Side-chain swaps in a nanobody against a Microbulbifer helix-turn-helix protein

The surface covered by the binder was a patch of short helices and connecting loops, mixing small hydrophobic side chains with polar and charged ones. It belonged to an HTH cro/C1-type domain-containing protein from Microbulbifer, and the binder was a nanobody (VHH). All structures and effects described here came from computation, not experiment.

Target, possibly one domain of the protein: MTQKRNNSVLDEAVRVLGSSAELARAIVVSPAFVSQMRSGAKAIPPKLCKKIELATQRVVTRARLRPDVFGPLDDQVSIEIQQAN

Starting nanobody: QVQLQESGGGLVQAGGSLRLSCAASGNTSSIRRSGWYRQAPGKERELVAGINRNGYTNYADSVKGRFTISRDNAKNTVYLQMNSLKPEDTAVYYCAVVTYVGRDYEGVEEYWGQGTQVTVSS

Predicted starting complex, target first:
Amino acid sequence: MTQKRNNSVLDEAVRVLGSSAELARAIVVSPAFVSQMRSGAKAIPPKLCKKIELATQRVVTRARLRPDVFGPLDDQVSIEIQQAN
Amino acid sequence: QVQLQESGGGLVQAGGSLRLSCAASGNTSSIRRSGWYRQAPGKERELVAGINRNGYTNYADSVKGRFTISRDNAKNTVYLQMNSLKPEDTAVYYCAVVTYVGRDYEGVEEYWGQGTQVTVSS
């Protein structure tokens, strides 16, 4: 069974942050949920895509994580936002 | 809770080099990733280089092979060595960090420096 949700983009986020545990902590989810998202068992919620994008300093963007939800313009808009603390 | 001070910008001839520095103060133990962005007039701000706590680095394609990010943890300082500079590298360069949030160190926030101008003349 082939699933689009086996997620090389999310694997890149894990590498950028250093581990699955670091990713889980950054986006405030359990390590089990990260594992489920990496395997394709769970979709990445759109609101977590924005957190992953921030955590990786946009190395991994929301449009790459969920191209069905976000387009390239969404990546550009996130960069233009003034510092919100 | 984190303050960032950039330095090292200026005017340089094409082909030259500059080293930018970003000194962090405040709750520096909360920093999980540091990076440099740039914004040229009329363009969007873009990540140039980033480095995480374990030393993993990423670069924009336009600067690979020419720019190097590094870190001195004892000084809480991140550097961007920029070699072989081109006029298209002209921009305001911003240091930014991603930190843990709260006492449980969950979630992330981003803090920015004020920026330093780099101008590369042809």

Numbering runs sequentially along each chain, without an antibody scheme. At the start, the nanobody's CDR1 reached the target's Glu22 and Gln57, its CDR2 lay by Arg15 and Val16, and its CDR3 covered Arg25, Ala26, Leu54 and Ala55. Framework residues also met the target's Gln57 and Arg58. Each trial was made from, and compared with, the best design so far, called the reference.

The first trial was T99V, at a CDR3 threonine with no steady target contact. For this binder, the swap was predicted to help binding, and it was kept. Valine made no steady contact either, but the binder's Arg33 and Asn52 gained hydrogen bonds to the backbone of the target's Val16 and Leu17, respectively. Arg33 lost some packing, and the binder's Gly35 lost its bond to the target's Gln57. Replacing a hydroxyl with a methyl may have acted indirectly, through the shape of the loop.

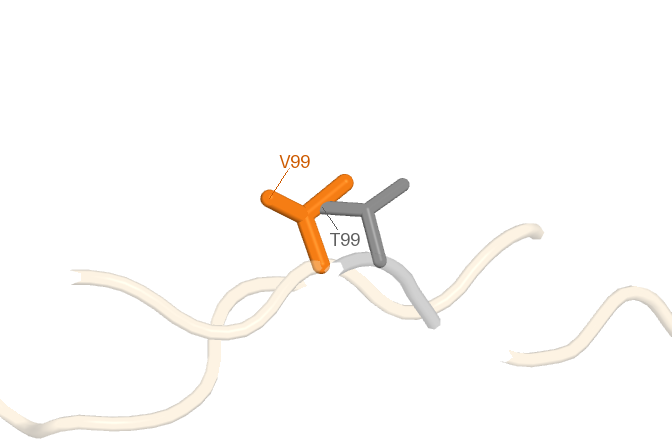
T99V, with the old side chain gray and the new one orange; target residues, blue in the close-ups, are too distant to appear here. The close-ups each come from a single predicted structure, whose polar contacts are dashed; only those that persist from model to model count as bonds in the text.

Trial 2 combined G50A+N52Y+Y100F. In CDR2, Gly50 grazed the target's Gln57, and Asn52 bonded to the backbone of Val16 and Leu17. In CDR3, Tyr100 hydrogen-bonded to the target's Glu22 and packed against Glu22, Arg25 and Ala26. Computed against the reference, the outcome was strongly negative for binding. No reliable pose emerged. Losing both the asparagine amide and the tyrosine hydroxyl could explain this, but no single swap could be blamed.

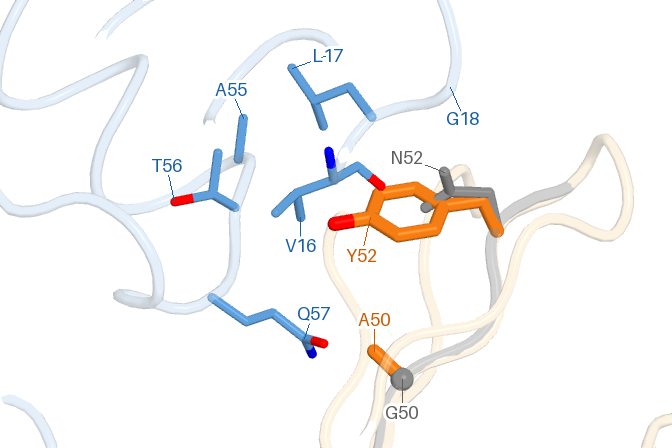
N52Y and G50A, overlaid on the reference pose near the target's Val16, Leu17 and Gln57.

Trial 3 made R33Q in CDR1, where the arginine hydrogen-bonded to the target's Val16 backbone and to Gln57. With this swap applied, contact with the target was expected to weaken sharply. The variant could not be placed with confidence. In these surroundings, the shorter, uncharged glutamine perhaps could not bridge the same two sites.

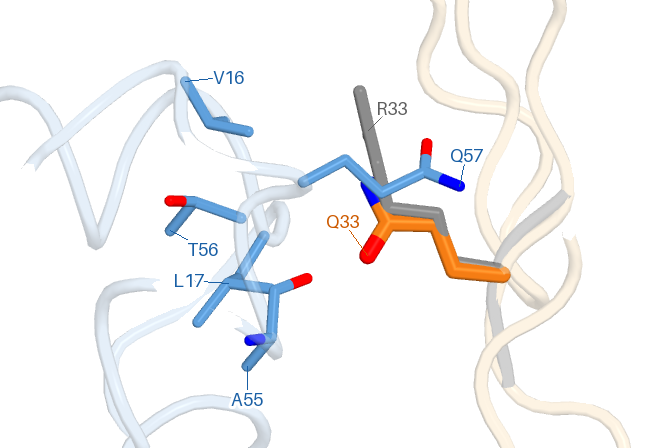
R33Q, overlaid on the reference pose by the target's Val16, Leu17 and Gln57.

Trial 4 was G107E, at a CDR3 glycine that brushed the target's Lys51. The complex was predicted to form far less readily, and its geometry was uncertain. A glutamate near a lysine looks attractive, so the contacts did not explain the result. One possibility was that the loop disliked another acid beside its own Glu106.

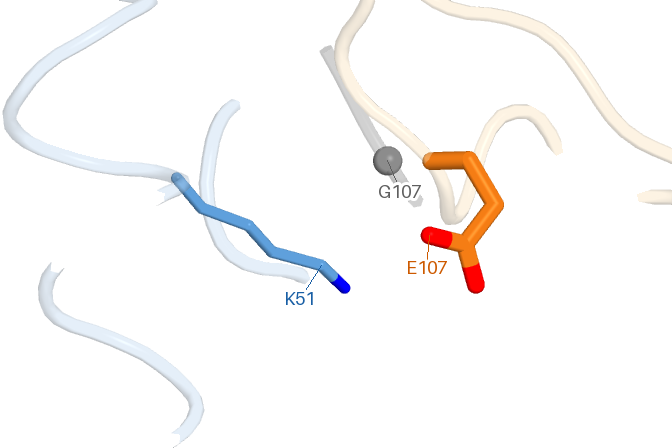
G107E beside the target's Lys51.

Trial 5 tested R33P, again replacing the arginine that linked the target's Val16 and Gln57. Proline was predicted to hinder binding severely, and no dependable pose was found. Its side chain cannot make hydrogen bonds and its ring constrains the backbone, either of which might have disrupted CDR1.

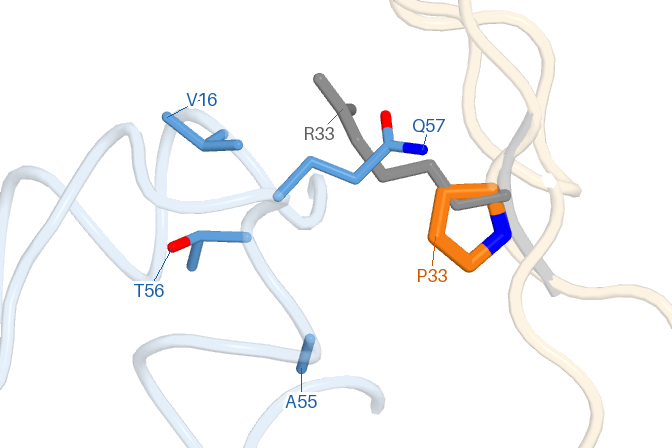
R33P, overlaid on the reference pose near the target's Val16, Thr56 and Gln57.

Trial 6 combined R33Q+N54G+Y56Q. Arg33 held the contacts just described, while in CDR2, Asn54 had no steady partner and Tyr56 rested on the target's Gly18. The computed outcome was positive for binding, and all three swaps entered the reference. Gln33 packed against the target's Leu17 and Gln57 and hydrogen-bonded to Glu22. Gly54 stayed out of contact, Gln56 only skimmed Gly18, and the binder's Ala96 and Val108 each lost a contact. Since R33Q alone had fared badly, glutamine there apparently depended on one or both CDR2 changes.

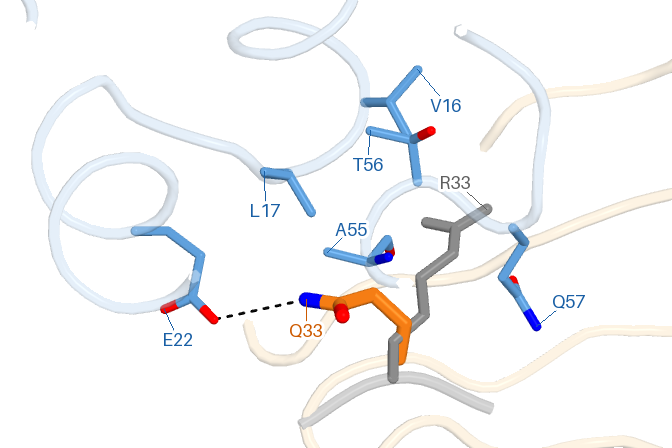
R33Q among the target's Val16, Leu17, Glu22 and Gln57.

Trial 7 was the reversal Q56Y, at the glutamine that skimmed the target's Gly18. With tyrosine restored, the interaction was expected to weaken greatly. The ring packed against the target's Val16, but the binder's Asn52 no longer packed against Leu17, suggesting that it disturbed the seating of CDR2. Glutamine 56 therefore mattered to the prediction in this background, despite touching so little.

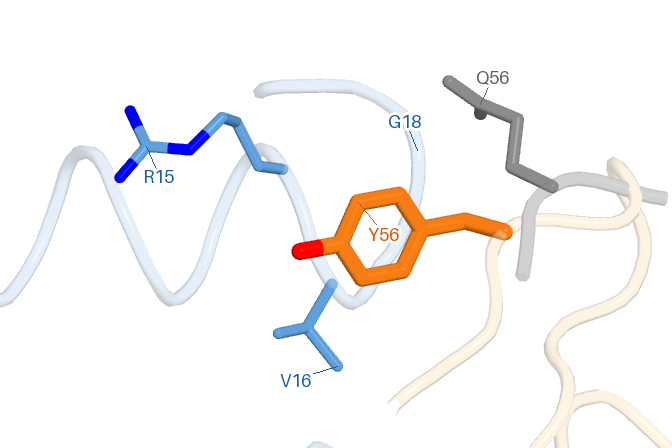
Q56Y near the target's Arg15, Val16 and Gly18.

Trial 8 put Q56R at the same lightly touching position. The complex was modelled as forming much less readily, with no trustworthy pose. Arginine would bring positive charge near the target's Arg15, though size is an explanation that would cover the tyrosine result too.

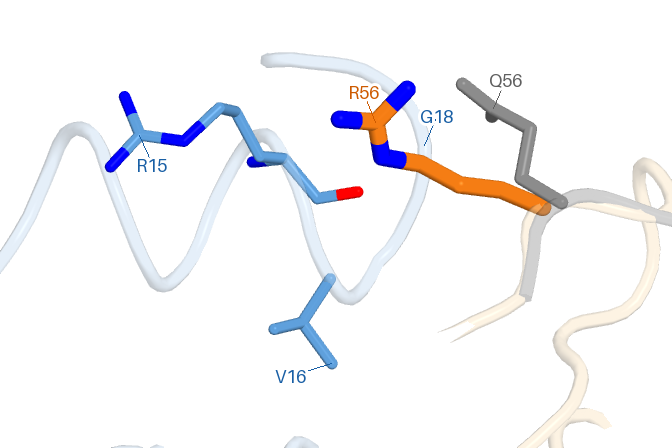
Q56R, overlaid on the reference pose by the target's Arg15, Val16 and Gly18.

Trial 9 made Q33F, replacing the glutamine that lay against the target's Leu17 and Gln57 and bonded to Glu22. The swap was predicted to hinder binding badly, and the binder had no clear placement. Phenylalanine, like proline, lacks the polar tip that arginine and glutamine had each used here, and its ring may also have fitted poorly.

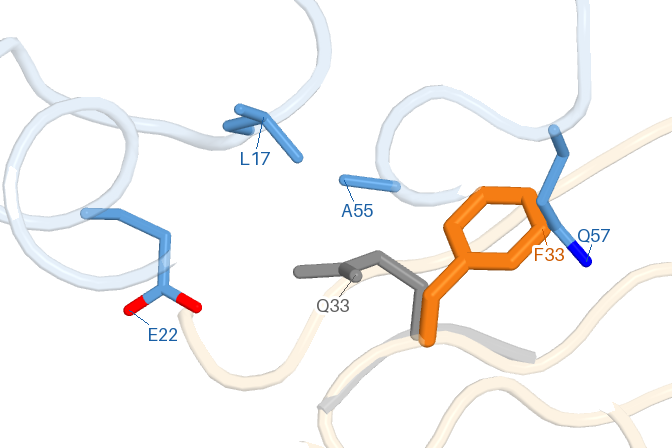
Q33F, overlaid on the reference pose among the target's Leu17, Glu22 and Gln57.

Trial 10 was Y100K. The tyrosine bonded to the target's Glu22 and lay across Glu22, Arg25 and Ala26. Against the reference, the computed effect on binding was heavily negative, and no firm pose resulted. Lysine could in principle pair with Glu22, but it probably could not replace the ring's flat packing surface, and it would add positive charge beside Arg25.

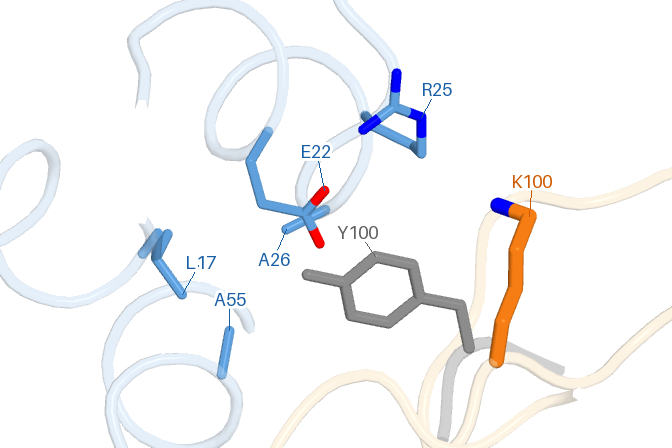
Y100K, overlaid on the reference pose at the target's Glu22, Arg25 and Ala26.

Trial 11 combined S34D+N52S+A96D. Ser34 in CDR1 and Ala96 in CDR3 both lightly touched the target's Gln57, while Asn52 bonded to the backbone of Val16 and Leu17. Contact with the target was expected to weaken drastically. The pose was unresolved. Two acids around Gln57 might be costly to bury, and serine might fall short of the backbone, but these effects were not separated.

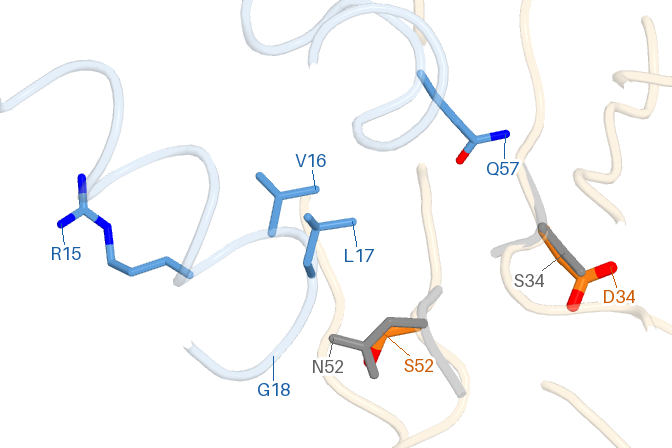
N52S and S34D, overlaid on the reference pose near the target's Val16, Leu17 and Gln57.

Trial 12 made E106G in CDR3, where the glutamate's backbone hydrogen-bonded to the target's Lys51. The complex was predicted to form more readily, and the swap was carried forward. Glycine had no steady target contact, so no new interaction at this position accounted for the gain. Greater backbone freedom, or one less negative charge, may have suited the loop.

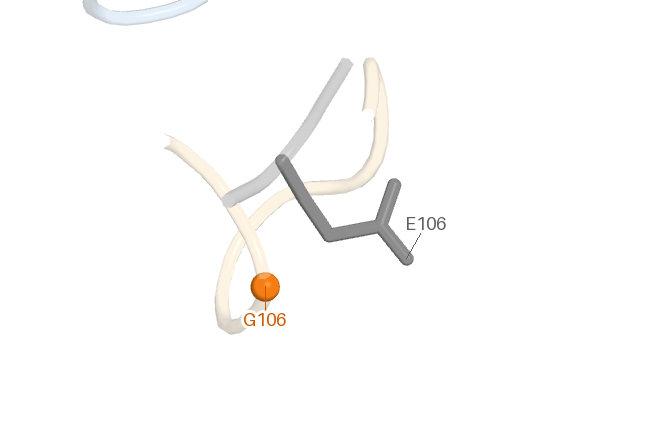
E106G, with the earlier binder overlaid on the new pose and no target residue near enough to draw.

Trial 13 was G35V, at a CDR1 glycine just touching the target's Gln57. For this binder, valine was predicted to hinder binding greatly, leaving no convincing pose. The binder's Leu47 and Val98 also packed against Gln57, and the absence of a side chain at position 35 plausibly left room for it.

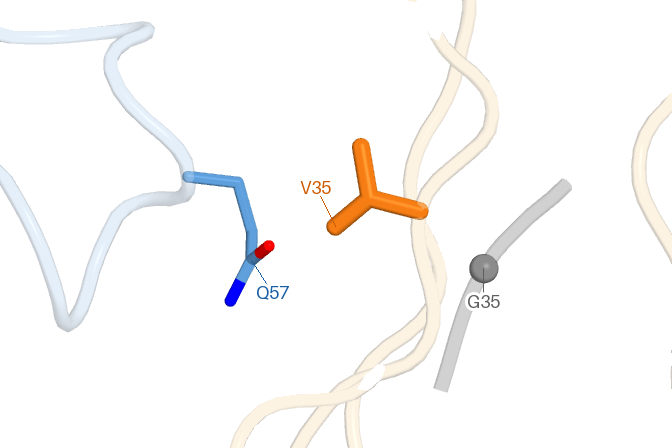
G35V next to the target's Gln57.

Trial 14 combined R32A+S34T+G50T. Arg32 in CDR1 formed a salt bridge with the target's Glu22 while lying near the like-charged Arg25, and Ser34 and Gly50 grazed Gln57. The computed outcome was negative for binding, and the pose shifted. Ala32 made no steady contact, whereas Thr50 packed against Gln57, and the binder's Thr34, Gly35 and Tyr37 gained hydrogen bonds to it, all involving backbone. However, the binder's Gln33 exchanged Glu22 for the Ala55 backbone, Asn52 lost its bond to Leu17, and Val108 left Lys51. The extra contacts around Gln57 apparently did not repay those losses.

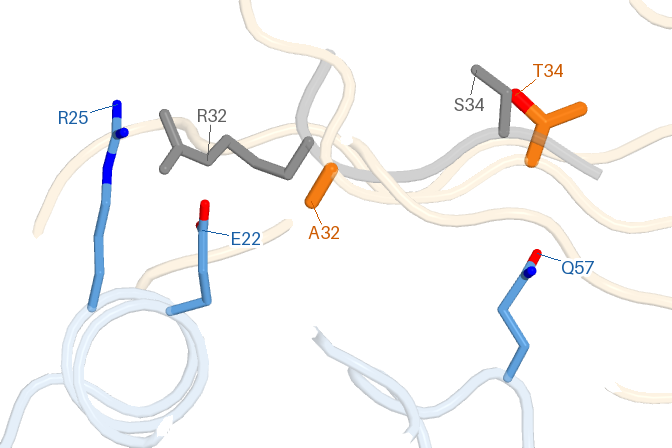
R32A and S34T with the target's Glu22, Arg25 and Gln57.

Trial 15 tested G107R at the glycine brushing the target's Lys51. The strength of the interaction was expected to persist about unchanged, and the reference stayed. Arginine made no steady contact, and the binder's Asn52 lost its bond to the Leu17 backbone. The position could evidently hold a large side chain, although comparison with the earlier glutamate was clouded by the intervening swaps, including neighboring E106G.

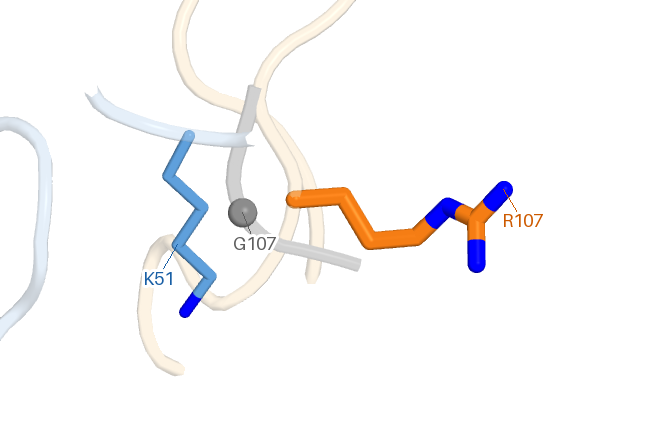
G107R beside the target's Lys51.

Trial 16 made G35P at the glycine next to the target's Gln57. The complex was predicted to form far less readily and had no credible pose. As with valine, crowding of Gln57 was a likely cause, and proline would also remove a backbone hydrogen bond donor.

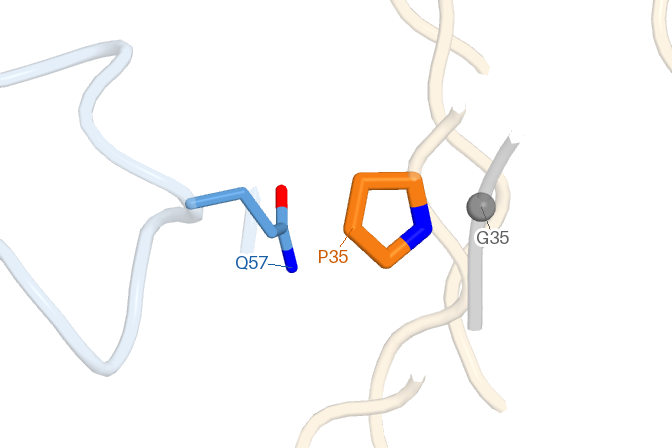
G35P next to the target's Gln57.

Trial 17 was R32V, replacing the arginine that paired with the target's Glu22 near Arg25. The swap was predicted to be roughly binding-neutral and was not adopted. Valine only grazed those two residues. The binder's Gln33 and Tyr100 lost their bonds to Glu22, and Asn52 its bond to Leu17. Meanwhile, the binder's Tyr37 bonded to the Gln57 backbone, Arg103 packed against Val28, and Arg53 approached the like-charged Arg25. The salt bridge thus seemed dispensable, perhaps because repulsion from Arg25 had offset it or new contacts compensated.

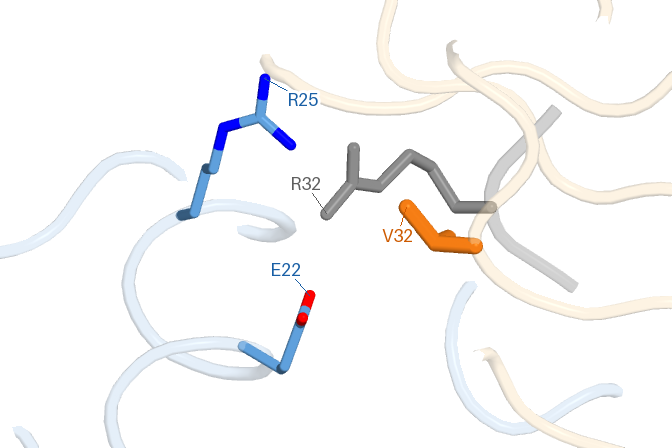
R32V by the target's Glu22 and Arg25.

Trial 18 combined Q56Y+D104Y+V108W. Gln56 skimmed the target's Arg15 and Gly18. In CDR3, the backbone of Asp104 bonded to the target's Lys51, and Val108 nestled against Lys51, Leu54 and Ala55. The computed outcome was strongly negative for binding, with no reliable placement. Tryptophan may have overfilled the valine's site, but Q56Y had already fared badly alone, so neither CDR3 swap could be judged separately.

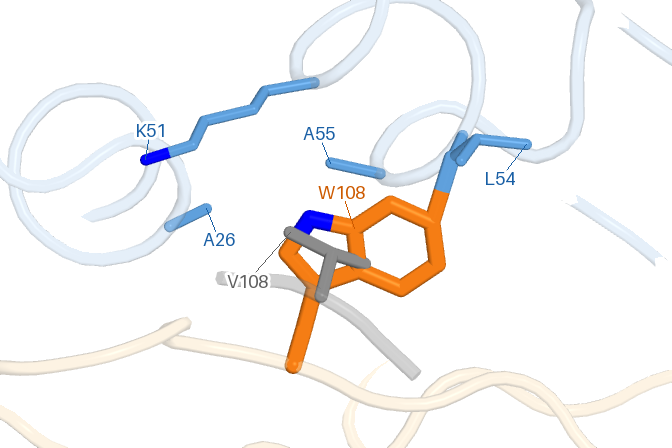
V108W against the target's Ala26, Lys51, Leu54 and Ala55.

The best design overall was the one from trial 12, carrying R33Q+N54G+Y56Q+T99V+E106G. Its interface was modelled with confidence, and it was predicted to bind far better than the starting nanobody.

Final nanobody: QVQLQESGGGLVQAGGSLRLSCAASGNTSSIRQSGWYRQAPGKERELVAGINRGGQTNYADSVKGRFTISRDNAKNTVYLQMNSLKPEDTAVYYCAVVVYVGRDYGGVEEYWGQGTQVTVSS

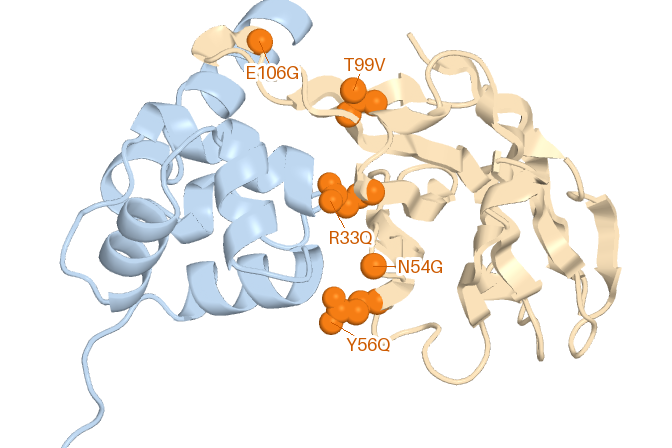
The final complex, with the target pale blue, the binder pale orange and the side chains changed from the start as orange spheres.

Taken together, the predictions favored a binder that met the target's Glu22 with polar groups backed by packing. Gln33 and Tyr100 did this, with the tyrosine ring also covering the target's Arg25 and Ala26, while the salt bridge from the binder's Arg32 appeared optional. The target's Val16 and Leu17 offered backbone hydrogen bonds to the amide of Asn52, and its Gln57 sat against the binder's Gln33, Leu47 and Val98. The binder's compact Val108 covered Lys51, Leu54 and Ala55, the Asp104 backbone held Lys51, and Tyr37 and Glu110 engaged Arg58. Positions 52 and 108 were changed only in combinations, so their requirements were less certain.

The predictions also favored glycine at binder position 35, glutamine at 56 alongside Gln33, and valine at 99 and glycine at 106, even though these touched the target little or not at all. They argued against valine or proline at 35, proline or phenylalanine at 33, tyrosine or arginine at 56 once Gln33 was present, lysine at 100, and glutamate at 107, at least beside Glu106. On this surface, leaving room for Gln57 and keeping the loops well seated appeared to matter more than adding bulk or opposite charges.